User: What is the target, and where is the site?

Expert: It is a nuclear transport factor 2 family protein from Variovorax. The site spans a loop, strands and a helical stretch. All binding effects described here come from structure prediction, as do the structures, and none from laboratory tests.

User: The target sequence is: MLPVHVVQRQFEAYNAHDLSAFLETYAENAELYRAPSTEPVASGKAAISELYATKVFAVKSHRAELLSRMVCGTKVVDHERVFGLRERPFEVVAVYHMANGLIERVWIFPEE

The starting binder, a nanobody, is: QVQLVETGGGLVQAGGSLRLSCAASGSIDIIGAVGWFRQAPGKEREFVATIIGISDSTYYADSVKGRFTISRDNGKNMVYLQMHSLKPEDTAIYYCAAATVITVDRIRLYKYWGQGTQVTVSS

Numbering runs sequentially along each chain, and changes are always in the binder. Does I52F/I102M, in CDR2 and CDR3, disrupt association?

Expert: The start has no reliable pose, so its contacts are unknown. Predicted association is about the same, and the mutant also lacks a dependable pose. The start remains the incumbent.

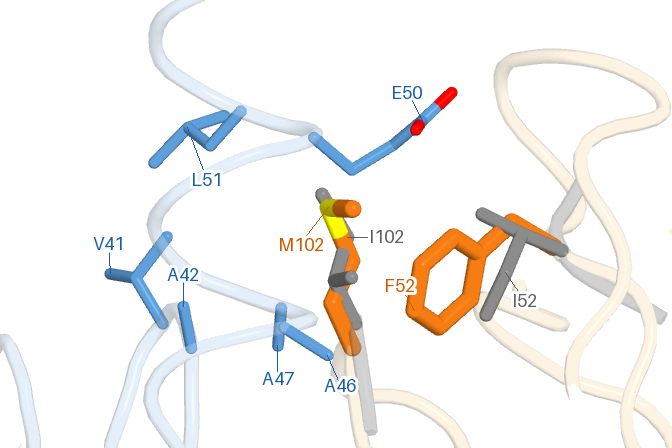
I52F/I102M near target V41, A46 and E50, with old side chains gray, new ones orange and target residues blue. The close-ups each come from a single predicted structure, whose polar contacts are dashed; the text follows the consensus of the predictions, so the two can differ.

User: How does S55V/T103V/L109Y, in the same loops, affect the thermodynamic favourability of binding?

Expert: It is predicted to go down. Neither design settles into a pose, so contacts cannot say why.

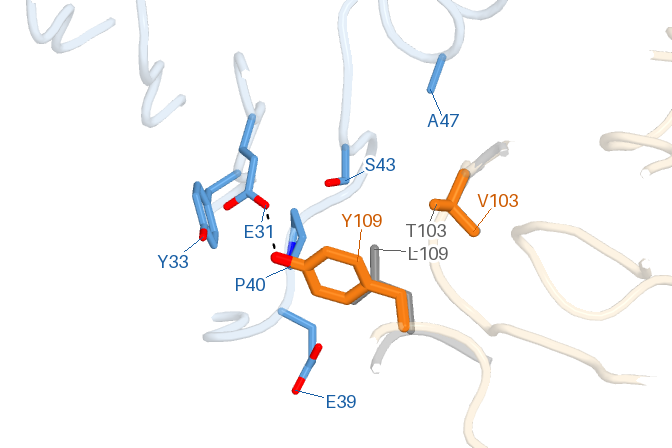
L109Y and T103V with target E39, P40 and S43.

User: My colleague thinks Y59E/V104E/R106K, also in CDR2 and CDR3, binds more poorly than the incumbent. Is that true?

Expert: The prediction agrees. The mutant adds two negative charges, but its placement is too uncertain to blame them.

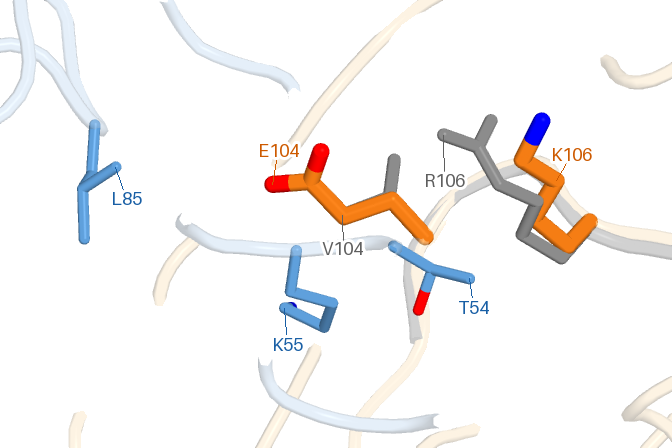
R106K and V104E with target T54, K55 and L85, the old binder overlaid on the new pose.

User: Predict the consequence of S55D/V104H/L109N for target engagement.

Expert: Probably weaker engagement. Two greasy CDR3 side chains become polar, though no trustworthy pose links that to the loss.

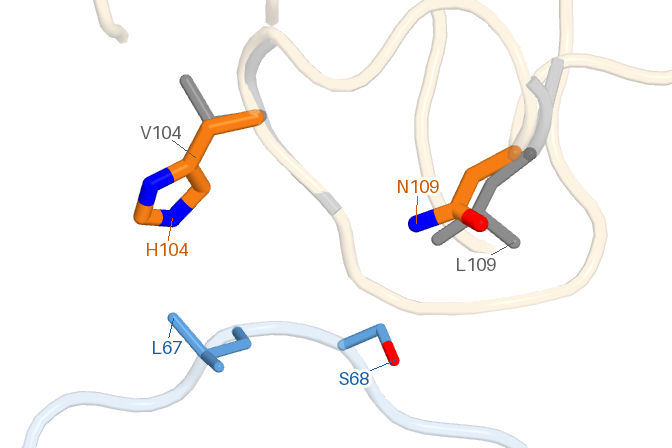
L109N and V104H with target L67 and S68, the old binder overlaid on the new pose.

User: Rate Y59I/V104P/L109F as a modification.

Expert: Harmful to predicted binding, most likely. These replacements are all nonpolar, and the pose is still unresolved.

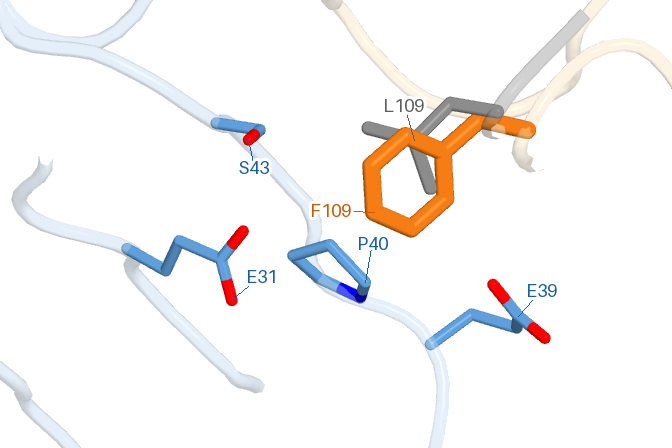
L109F with target E31, E39 and P40.

User: Give a verdict on Y59D alone: tighter, looser or the same?

Expert: Looser, as modelled. There is still no firm pose, but this single change suggests that position 59 prefers tyrosine to a small acid.

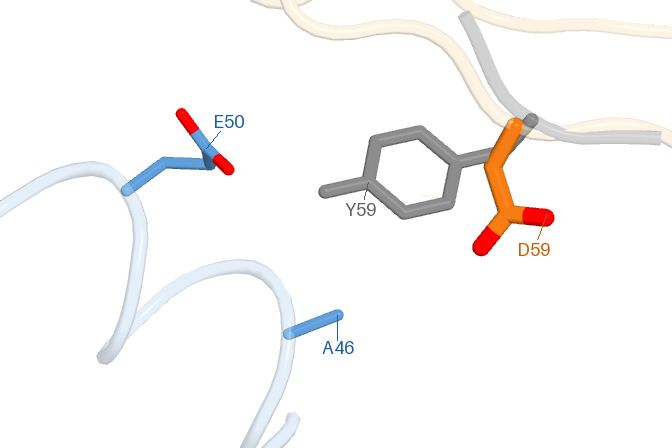
Y59D with target A46 and E50.

User: Does A33T, in CDR1, disrupt association?

Expert: No, association is predicted to improve, and this mutant becomes the incumbent. A pose now emerges, yet T33 makes no consistent target contact. It may act indirectly, by supporting the binding loops.

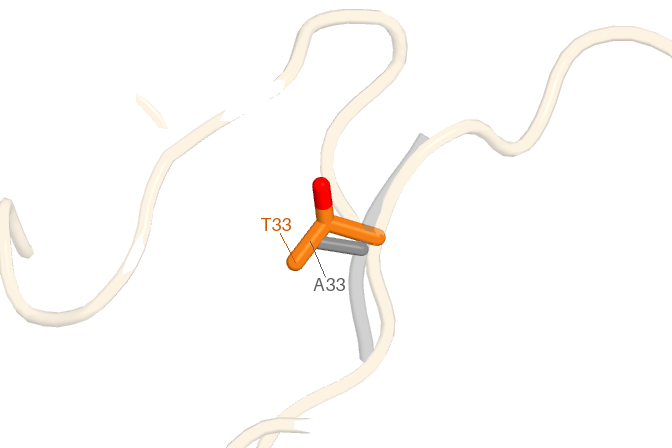
A33T, with no target residue close enough to draw.

User: T103 in CDR3 only grazes target S43 and A47. What does T103H do to the favourability of binding?

Expert: It drops sharply in the prediction, and the pose becomes unreliable. The ring may be too bulky so close to the target, so the incumbent stays.

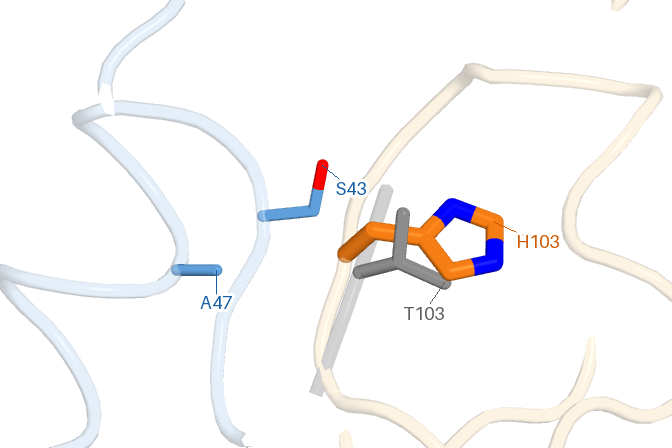
T103H with target S43 and A47.

User: I54 in CDR2 rests against target T54. Is my colleague right that I54K binds more poorly?

Expert: Yes, far more poorly by prediction, with no settled pose. Lysine plausibly gives up a compact nonpolar contact and brings positive charge near target K55.

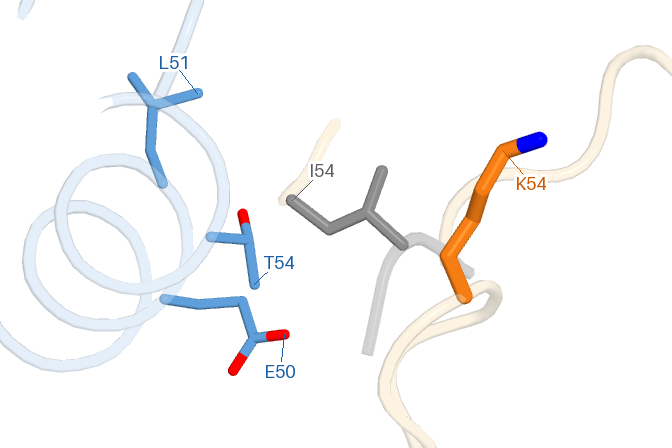
I54K with target E50, L51 and T54.

User: Besides that I54 contact, S55 hydrogen-bonds to target E50, and R106 lies against target S43 and hydrogen-bonds to it. What should I expect from I54H/S55H/R106H?

Expert: Probably much weaker engagement. No convincing pose remains. Three contact residues change together, so their shares cannot be separated.

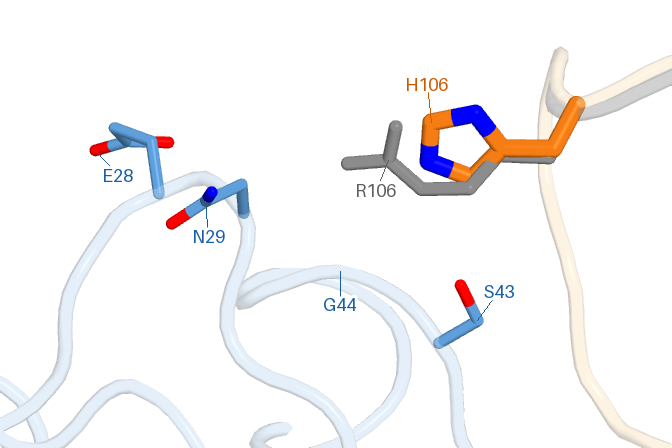
R106H with target N29, S43 and G44, the mutant overlaid on the earlier pose.

User: I52 leans on target E50, and R108 in CDR3 forms a salt bridge with target E31. How do you rate I52T/R108N?

Expert: Very harmful, according to the model, which can no longer place the binder reliably. Reduced nonpolar surface, the lost charge or both could be responsible.

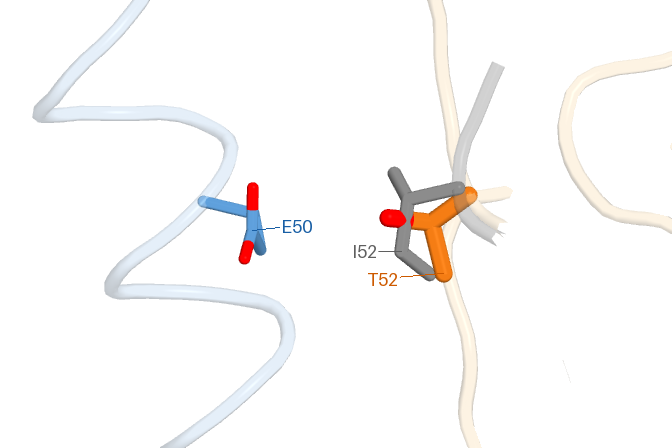
I52T with target E50, the mutant overlaid on the earlier pose.

User: Take I52 again, with V101 in CDR3, which brushes target P40 and V41. Is I52F/V101A tighter, looser or the same?

Expert: Much tighter in the prediction, making it the incumbent, with A33T retained. F52 covers target A46, A47 and E50, while A101 sits against target V41. Target E50 gains hydrogen bonds from the backbone of binder I54 and S55, plus packing from I102, and loses those from S57 and Y59. R108's bridge to target E31 also goes.

A broad ring over small alanines and a smaller residue at 101 may allow closer seating. Neither change earns sole credit, and I52F made no clear difference earlier, alongside I102M and without A33T.

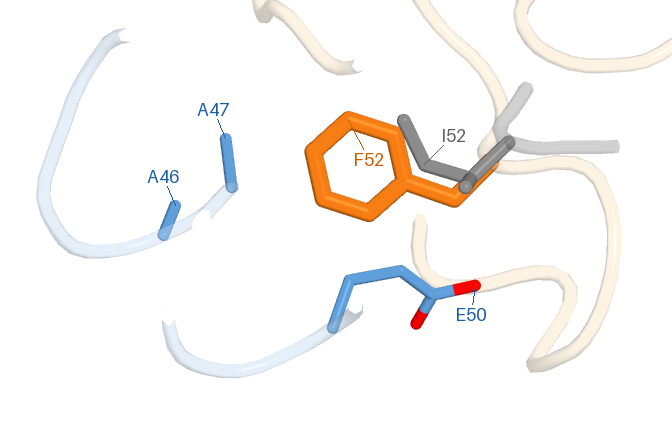
I52F with target A46, A47 and E50.

User: S55 now hydrogen-bonds to target E50 through both backbone and side chain, while its CDR2 neighbour S57 just reaches it. Does S55H/S57L disrupt association?

Expert: Yes, severe disruption is predicted, and the pose is undefined. Larger side chains may crowd the bonds around that glutamate. The incumbent is kept.

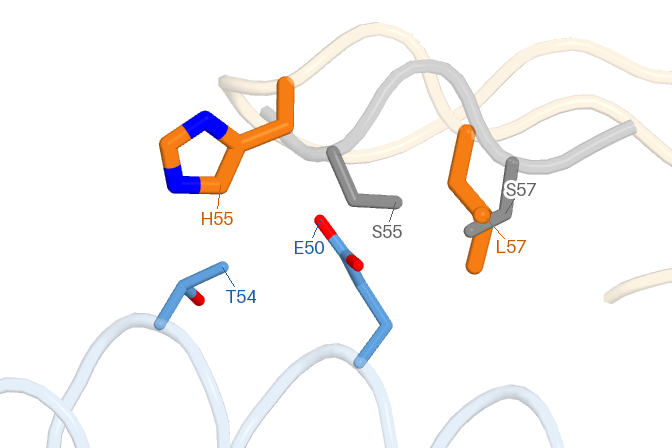
S55H/S57L with target E50 and T54.

User: I54 contacts target T54 and bonds through its backbone to target E50. R106 now forms a salt bridge with target E31. How does I54Y/R106I affect the favourability of binding?

Expert: The computed favourability falls steeply. Y54 keeps the backbone bond and spreads over target E50, T54 and K55, but I106 merely skims target S43. Losing the salt bridge may outweigh the added packing, though the tyrosine could itself be a poor fit.

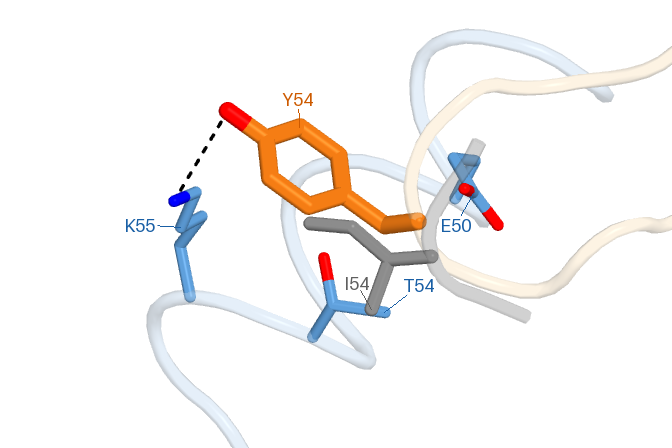
I54Y with target E50, T54 and K55.

User: S57 has only that light contact with target E50. Does S57G bind more poorly, as my colleague suspects?

Expert: Yes, the prediction is weaker. G57 has no lasting contact. R108 regains target E31, but F52 leaves target A47, A101 leaves target V41, and I54 loses its backbone bond. Glycine at this position may loosen CDR2.

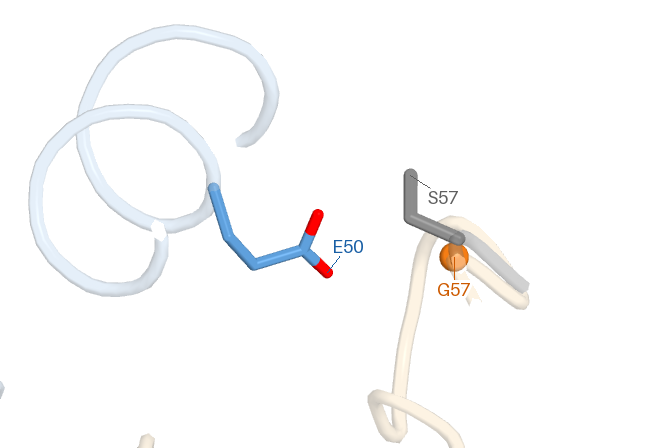
S57G with target E50.

User: G32 in CDR1 and D56 in CDR2 have no steady target contacts, and S57 is as before. Predict the consequence of G32K/D56G/S57K.

Expert: Probably stronger engagement, so this becomes the incumbent. K32 and G56 make no steady contact, and K57 lightly touches target S49 and E50. F52's contact with target A47 and I54's backbone bond disappear, so contacts do not explain the gain. Removing an acid and adding two lysines may suit this glutamate-rich site.

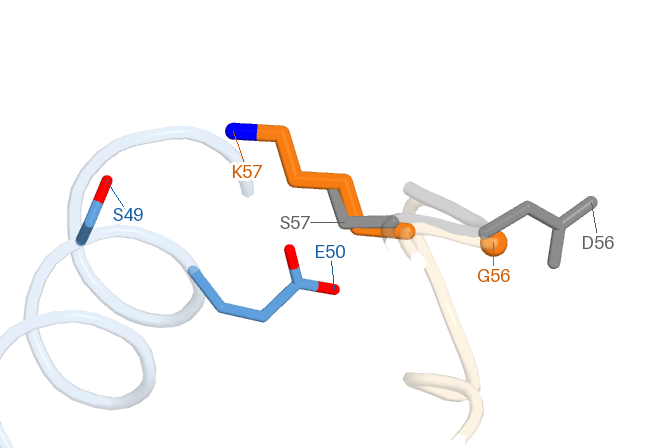
S57K and D56G with target S49 and E50.

User: R108 now forms a salt bridge with target E39. Rate R108K.

Expert: Neutral for predicted binding, most likely, and the incumbent stays. K108 has no persistent contact, I102 loses its packing on target A42, and R106 its hydrogen bond to target S43. The bridge seems dispensable, at least with the positive charge retained.

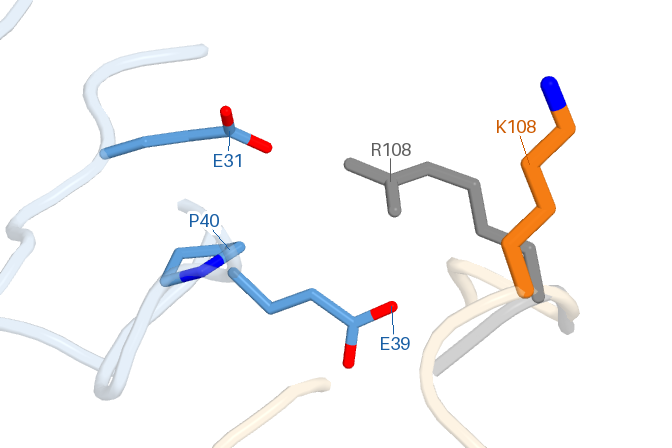
R108K with target E31, E39 and P40.

User: S55 bonds twice to target E50. I102 pairs its backbone with target V41 and S43 and nestles among A42, A47, E50 and L51. V104 grazes target S43 and A46. What is the verdict on S55P/I102V/V104I?

Expert: Far looser, as computed. P55 loses both bonds, since proline has neither a backbone NH nor a hydroxyl. V102 keeps the backbone pairing but no longer reaches target E50 or L51. I104 packs on target A46 as F52 leaves it, and K57 packs on target E50. The losses at 55 and 102 are both plausible causes.

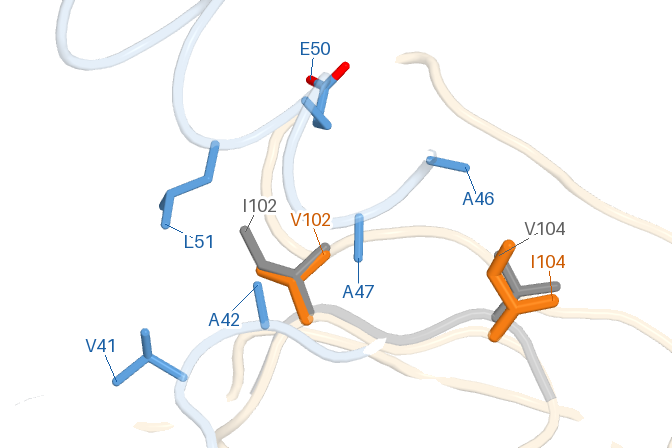
I102V and V104I with target A42, A46, A47 and L51.

User: Y59 lies against target A46, and V104 lightly touches it and target S43. Does Y59Q/V104H disrupt association?

Expert: Yes, it is predicted to suffer badly. Q59 has no stable contact, and H104 only brushes target S43. Uncovering target A46 is a likely cause, consistent with Y59D, although V104H may contribute.

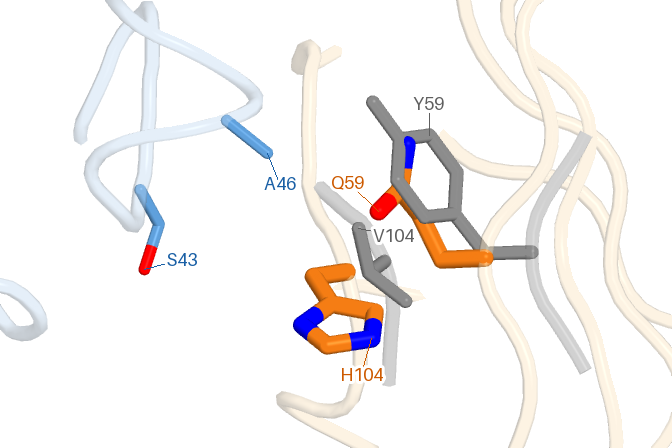
Y59Q/V104H with target S43 and A46.

User: Which design is best overall?

Expert: The one carrying G32K/A33T/I52F/D56G/S57K/V101A. It has a confidently modelled interface and is predicted to bind far better than the start.

Its sequence is: QVQLVETGGGLVQAGGSLRLSCAASGSIDIIKTVGWFRQAPGKEREFVATIFGISGKTYYADSVKGRFTISRDNGKNMVYLQMHSLKPEDTAIYYCAAATAITVDRIRLYKYWGQGTQVTVSS

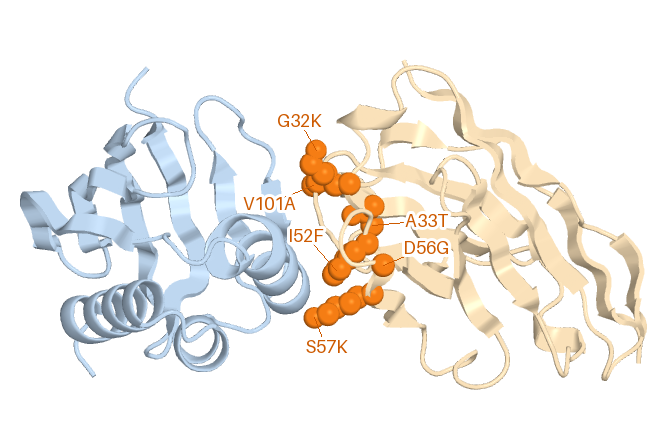
The final complex, with the target pale blue, the binder pale orange and side chains that differ from the start as orange spheres.

User: What does this target want from a binder?

Expert: The predictions favor a CDR3 that pairs its backbone with target V41 and S43, with isoleucine at 102 reaching target A42, A47, E50 and L51. Beside it, a small A101 meets target V41 and L109 covers target P40. In CDR2, they favor aromatic F52 and Y59 over target A46, nonpolar I54 against target T54, and a small hydrogen-bond donor, S55, at target E50.

Positive side chains complement the target's acids: R106 pairs with E31, while R108 and K111 pair with E39, although lysine serves about as well at 108. Threonine at 33 helps without steady contact.

The predictions argue against lysine at 54, glycine at 57, aspartate at 59 and histidine at 103. Less certainly, because the evidence comes from combined changes, they also argue against replacing S55 or R106, or shortening I102.